# Tuning a minibinder against MepB

An arginine on a strand of MepB, a protein from Bacillales, offers a positive charge beside a patch of aromatic side chains. Lysines and polar loops surround this patch, and a short stretch of helix lies to one side. The binder facing this site is a 77-residue helical miniprotein. All structures and outcomes here are model predictions, and none has been checked by experiment.

Target sequence: MKDFYRTLSFMNETIYRPIGLLIGNIQAEEQNAKYKAGTFQLSHKTIRFRVANNTPNKIGQFVAVWKKDDENKNRPYTYDEALDLLVVTVFKNRYEYGQFIFPKDILLKNNLLKTDSTEGKMGFRVYPEWDRPESSQGLKTQKWQLRYFIDMKEKKRTELLKWFGQ

Starting binder sequence: MLEVLTFEEFYEKYGGLFPPDDKLYSVAFAWIVYLVRNGITSKEALREYFAEAGLEYEFYEVLYDYEEAMRELEEAQ

The predicted pose of the binder on its target:
Amino acid sequence: MKDFYRTLSFMNETIYRPIGLLIGNIQAEEQNAKYKAGTFQLSHKTIRFRVANNTPNKIGQFVAVWKKDDENKNRPYTYDEALDLLVVTVFKNRYEYGQFIFPKDILLKNNLLKTDSTEGKMGFRVYPEWDRPESSQGLKTQKWQLRYFIDMKEKKRTELLKWFGQ
Amino acid sequence: MLEVLTFEEFYEKYGGLFPPDDKLYSVAFAWIVYLVRNGITSKEALREYFAEAGLEYEFYEVLYDYEEAMRELEEAQ
């Protein structure tokens, strides 16, 4: 829980505030805390936030995106429960990182959200531009994900504004 | 119902076959393959085995990677 707020404070100071996006309505999530889970509002959009984790000897980083239902069982989020954007932060190292900015409709298209016709997923791997997957499935996944990826180098941070009507 | 090794028994018996630098994940992946081959095929049953072993959070990552590996094999055929 403390790691979520510290991570979000860093993102606000280095990304959101400098490019004019207003953060609010911050709530940490106990479930998925390993992935620094929480929600917040960023200007007019609702955000579900995660930091993905490395698995040694695996290409790509893993992130969990499940919740408990009314019977205390784990399940994927439904389309109706999804927020406007899922933001997954990935670190290359101490200084280099990026963010995937996934609109809810893109999550649905890729079977990450539950509906009557889709099962959704409890978690998935993300492949930032610096990963080189070798499997056919990894390459296919990276191909669609990179459309939503921003390397947070100083000169590229303003690309985030395209999700906010700017 | 087939008798299967617990994760601890499986780790003790086969853990030496895996590199030390992510041994837990590697053995857990091998264990889900072993469980499936011994007839434990439903996601809920697999989750219960992992939960009993104290590996419930590892389960979702291992399951994702297992299903991707199966799709990769199917596509290669």

The arginine is the target's R125. The binder's fourth helix runs across it, with E61 and D65 pairing with its charge and Y64 resting against it. Each candidate is compared with the reference, the best design up to that point.

## Candidate 1: Y60P

The predicted effect of Y60P on binding is detrimental. In the fourth helix, Y60 lies against the target's W66, N74 and M122 and hydrogen-bonds to N74. The proline variant cannot be placed reliably on the target. Proline has neither the reach nor the hydroxyl of tyrosine, and this binder may have nothing to make up the loss.

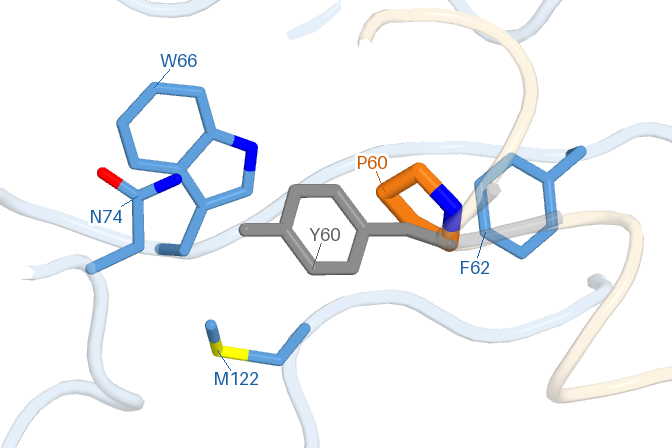
Y60P laid onto the reference pose near target F62, W66, N74 and M122, with the old side chain gray, the new one orange and target residues blue. These views use one predicted model apiece and draw its polar contacts as dashes; the discussion ignores those that don't recur across predictions.

## Candidate 2: E61N

In the E61N variant, predicted recognition of the target is intact. E61 hydrogen-bonds to target T55, touches F62 and forms a salt bridge with R125. Asparagine keeps the T55 and F62 contacts and hydrogen-bonds to R125 instead. Nearby, binder Y57 gains a hydrogen bond to target N53, while D21 loses one to target N57. A neutral polar group appears sufficient at 61, but the reference keeps its glutamate.

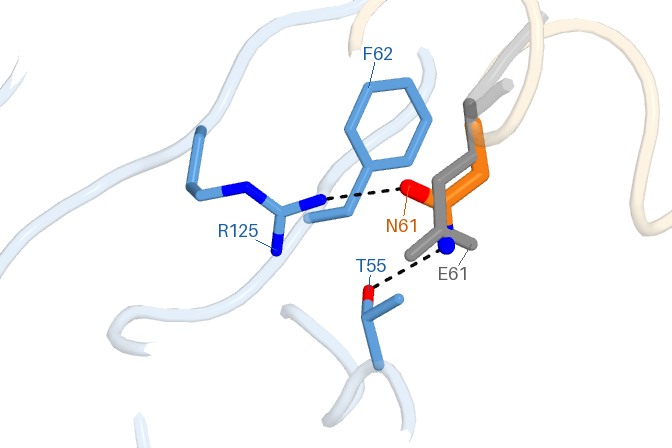
E61N beside target T55, F62 and R125.

## Candidate 3: D22A

If I had to sum up the prediction for D22A in a word, it would be better, and by a large margin. This binder loop residue shifts from touching target P56 to touching N57. So small a shift hardly explains the gain. Possibly a methyl group sits against the target's loop more easily than a carboxylate, which is costly to strip of water. D22A is carried forward in the new reference.

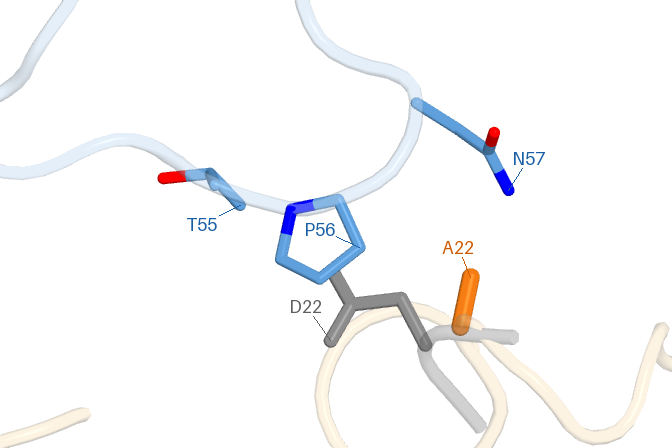
D22A beside target T55, P56 and N57.

## Candidate 4: R47Y

R47Y is evaluated for its effect on binding, and the computed call is neutral. R47, in the third helix, has no lasting contact with the target, and tyrosine only grazes target N74. That seems too little to matter here, and the mutation is not kept.

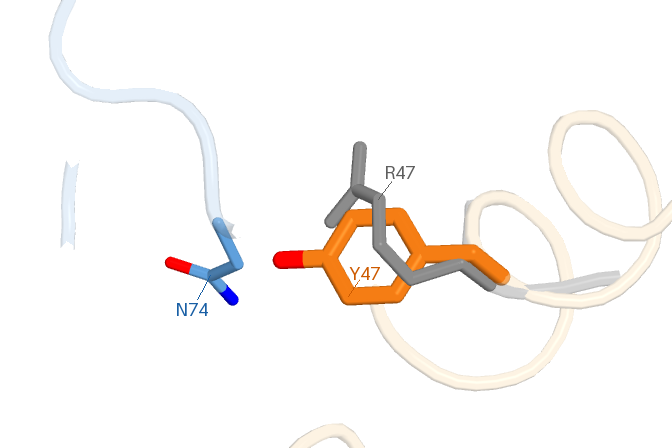
R47Y near target N74.

## Candidate 5: E72D

E72D leaves predicted binding about the same. E72 lies along target S135, S136 and Q137 and hydrogen-bonds to the backbone of the latter two. The shorter aspartate concentrates on Q137, still bonding to its backbone. Either acid seems able to accept backbone hydrogen bonds at the start of this target helix. The reference is unchanged.

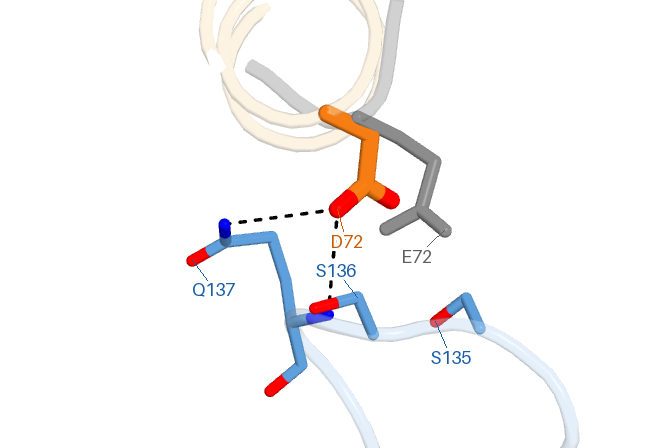
E72D beside target S135, S136 and Q137.

## Candidate 6: A69E

The modelled effect of A69E on binding is detrimental. Neither residue makes steady contact with the target, and binder E56 even gains a hydrogen bond to target N74, so the contacts do not explain the result. Another charge in the already acidic fourth helix may be unwelcome. Alanine stays.

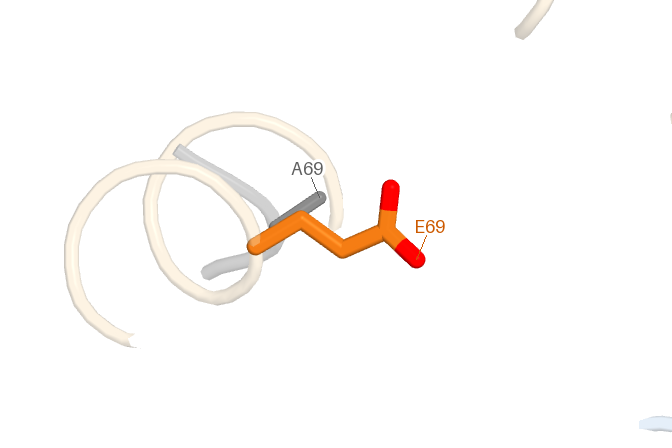
A69E, with no target residue close enough to be drawn.

## Candidate 7: D21G, E61R, Y64F and E75R

In this variant, predicted recognition is far poorer, and no dependable binding arrangement emerges. E61R puts a positive charge opposite target R125, and E75R does the same opposite target K140, each replacing a salt bridge. Y64F removes the hydroxyl from a ring that lies against target F62, K121, F124 and R125, while D21G alters a marginal loop contact. Charge repulsion is a plausible cause, though no mutation is isolated.

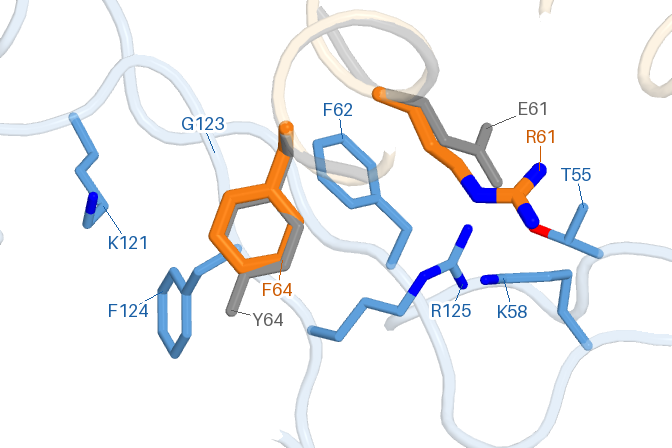
E61R and Y64F laid onto the reference pose near target T55, K58, F62, K121, F124 and R125.

## Candidate 8: F10V, Y25P, R71L and E72D

In a word, the prediction for this set is worse. Y25P gives up the second helix's contacts with target T55 and K58, and Y60 loses its hold on target W66 and N74. L71 and D72 both still meet target Q137. F10V lies away from the interface but could loosen the binder's fold. Since E72D alone is neutral, suspicion falls on the others, without singling one out.

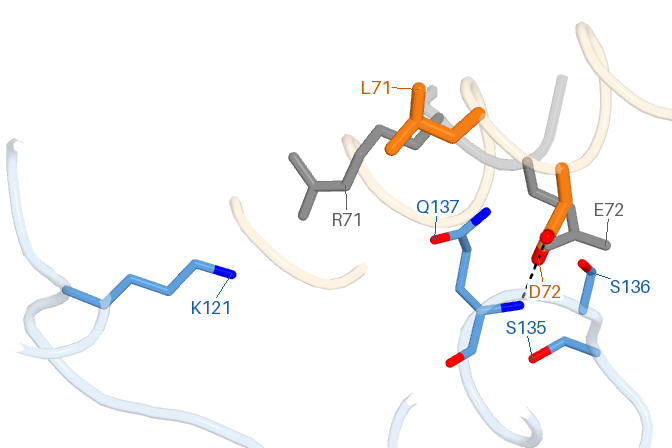
E72D and R71L beside target K121, S135, S136 and Q137.

## Candidate 9: Y60P

Y60P is evaluated on the reference carrying A22, and the computed call is strongly unfavorable. Y60 again contacts target W66, M122 and N74, and the proline variant again finds no reliable placement. The improved loop apparently cannot compensate for what the tyrosine provides.

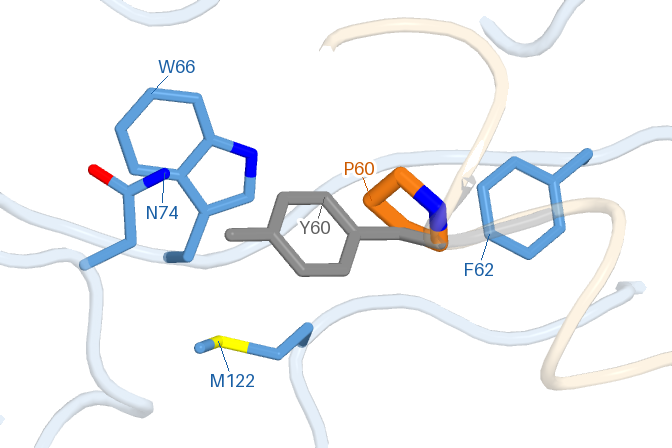
Y60P laid onto the reference pose near target F62, W66, N74 and M122.

## Candidate 10: E75L

E75L makes predicted binding weaker. Near the end of the fourth helix, E75 hydrogen-bonds to target S136 and Q137 and pairs with K140. Leucine can do neither and merely brushes S136 and Q137. This edge of the site appears to need a polar, probably acidic, partner, and E75 stays.

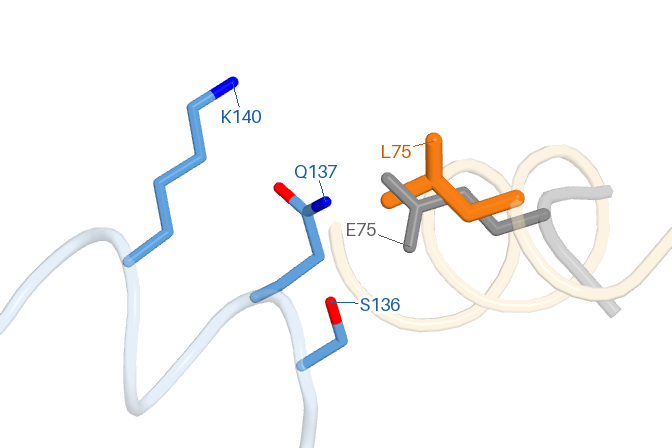
E75L beside target S136, Q137 and K140.

## Candidate 11: K43F, E61I, E68D and E75R

The predicted effect of these mutations is severely detrimental, leaving the binder's position uncertain. K43F removes the charge that pairs with target E119, E61I removes the polar group serving target T55 and R125, and E75R sets a like charge against target K140. E68D shortens a residue that only skims target Q137. The combined loss of polar pairing probably matters, but individual shares are unknown.

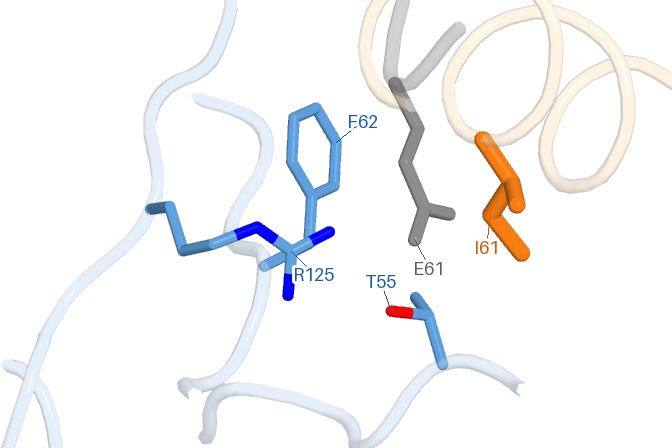
E61I beside target T55, F62 and R125.

## Candidate 12: E61F, D65A, R71S and E72T

In this variant, modelled recognition is far poorer, with no trustworthy complex. E61F and D65A remove the acids that pair with target R125. R71S and E72T shorten side chains that meet target Q137, and E72T also takes away the carboxylate facing the backbone there. Leaving R125 without a polar partner is one likely contributor.

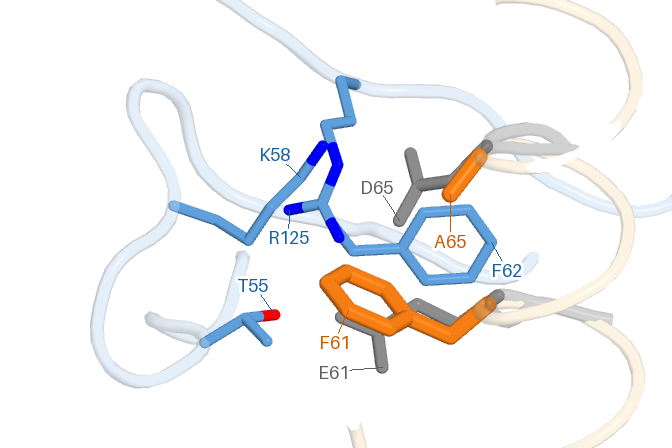
E61F and D65A laid onto the reference pose near target T55, K58, F62 and R125.

## Candidate 13: D21I, K43L, Y64V and E72T

Summed up, the prediction for this set is much worse, and the binder settles into no clear position. Valine is probably too small to cover the surface that Y64 spans across target F62, K121, F124 and R125. However, K43L also removes the partner of target E119, E72T removes an acid beside the target helix, and D21I makes a loop position hydrophobic. The loss cannot be assigned to Y64V alone.

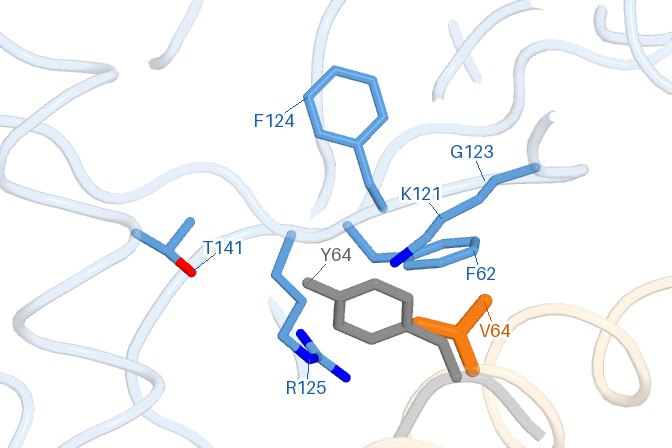
Y64V among target F62, K121, G123, F124, R125 and T141.

## Candidate 14: E12A, A22N, A51E and R71E

This set is evaluated for binding, and the computed call is strongly unfavorable. N22 trades alanine's contact with target N57 for contact with P56, including a backbone hydrogen bond. E71 still touches target Q137 and removes a like charge near K121. Positions 12 and 51 stay off the interface. These contacts do not account for the drop, although it would fit a preference for a small nonpolar residue at 22.

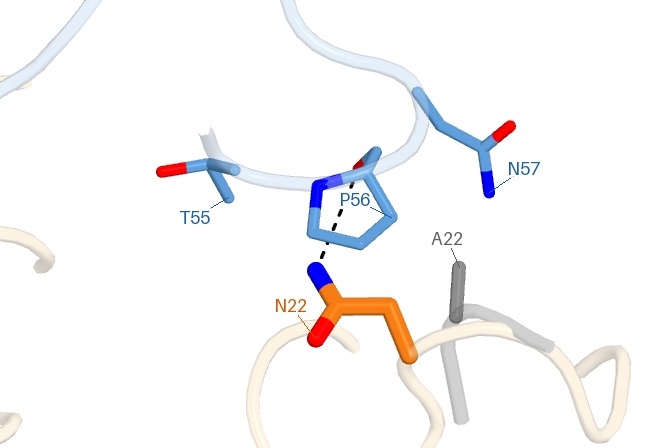
A22N beside target T55, P56 and N57.

## Candidate 15: R47Y, Y60P, R71L and E72D

Together, these mutations make predicted binding stronger. Y47 now lies against target K73 and N74 and hydrogen-bonds to the N74 backbone. P60 nestles against target F62 and M122, while binder Y57 contacts W66. Binder E48 and E56 gain salt bridges with target K73 and K68, respectively. L71 keeps the contact with target Q137 without a positive charge near K121, and D72 bonds to the backbone of S136 and Q137.

Alone, R47Y and E72D are neutral and Y60P is harmful, so the benefit seems to depend on the combination. Perhaps the compact proline lets this side of the binder draw closer while Y47 takes over at N74. All four mutations enter the new reference.

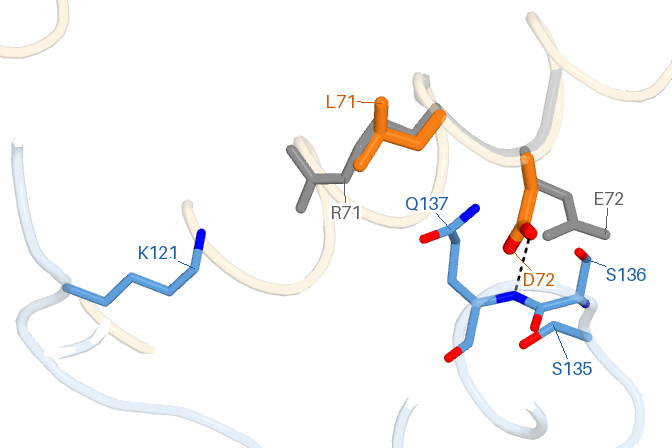
E72D and R71L beside target K121, S135, S136 and Q137.

## Candidate 16: Y57E

The predicted effect of Y57E on binding is favorable. The fourth-helix tyrosine rests against target W66, whereas glutamate only grazes W66 and K34. With no steady new bond, the contacts offer little explanation. A negative charge may simply suit the neighborhood of target K34 and K68. Y57E joins the reference.

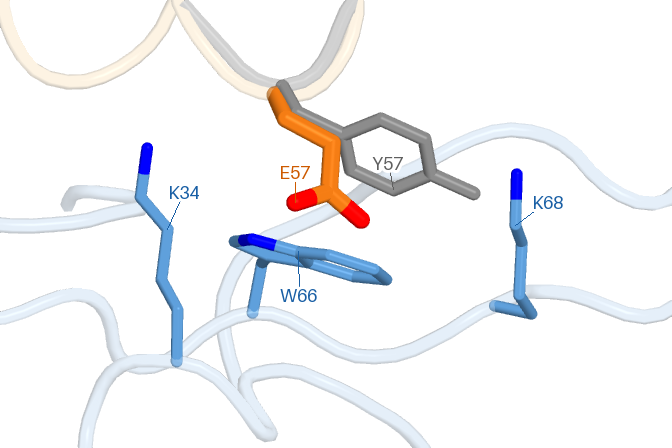
Y57E near target K34, W66 and K68.

## Candidate 17: P60L

In the P60L variant, predicted recognition is far poorer. Leucine keeps proline's contacts with target F62 and M122 and adds W66, and E57 gains a salt bridge with target K34. But A22 loses contact with target P56, and both Y25 and E61 lose interactions with target T55. In this arrangement, the larger residue may tilt the binder away from that loop. Proline stays.

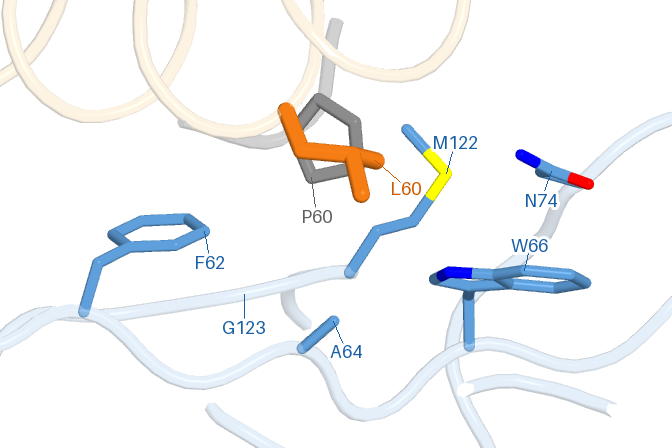
P60L among target F62, A64, W66, N74, M122 and G123.

## The best design

The best design is candidate 16, which carries D22A, R47Y, Y57E, Y60P, R71L and E72D. It is predicted to bind far better than the starting binder, and its interface is modelled with confidence.

Final binder sequence: MLEVLTFEEFYEKYGGLFPPDAKLYSVAFAWIVYLVRNGITSKEALYEYFAEAGLEEEFPEVLYDYEEAMLDLEEAQ

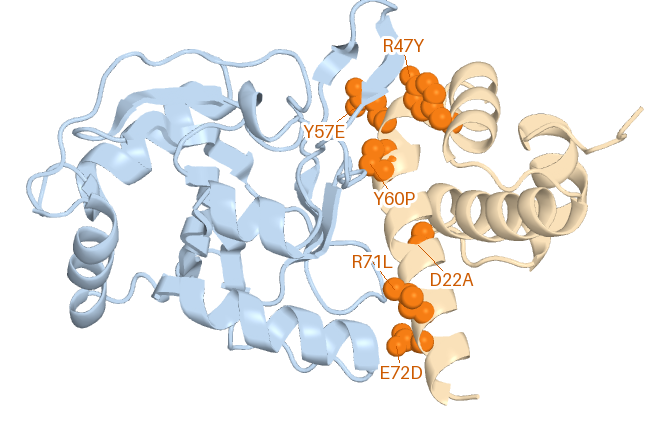
The final complex, with the target pale blue, the binder pale orange and side chains that differ from the start as orange spheres.

## What MepB wants from a binder

The predictions favor a helix that combines packing with polar partners for the target's basic residues. At its center, Y64 covers target F62, K121, F124 and R125, while E61 and D65 pair with R125. Asparagine also serves at 61. Changes at 64 and 65 occur only in groups, so their importance is inferred from their contacts.

At the target helix, the predictions favor glutamate or aspartate at binder position 72 and glutamate at 75, opposite target K140. Around the rim, binder E48, E56 and E67 meet target K73, K68 and K121, and binder K43 meets target E119. Alanine is favored at 22 and, in the final arrangement, glutamate at 57. Position 60 depends on its surroundings: tyrosine is preferred in the early designs, while proline succeeds alongside Y47, L71 and D72.

The predictions argue against leucine at 75, glutamate at 69 and replacing the final proline with leucine. Less directly, they also disfavor positive or hydrophobic residues at 61 and a positive charge at 75.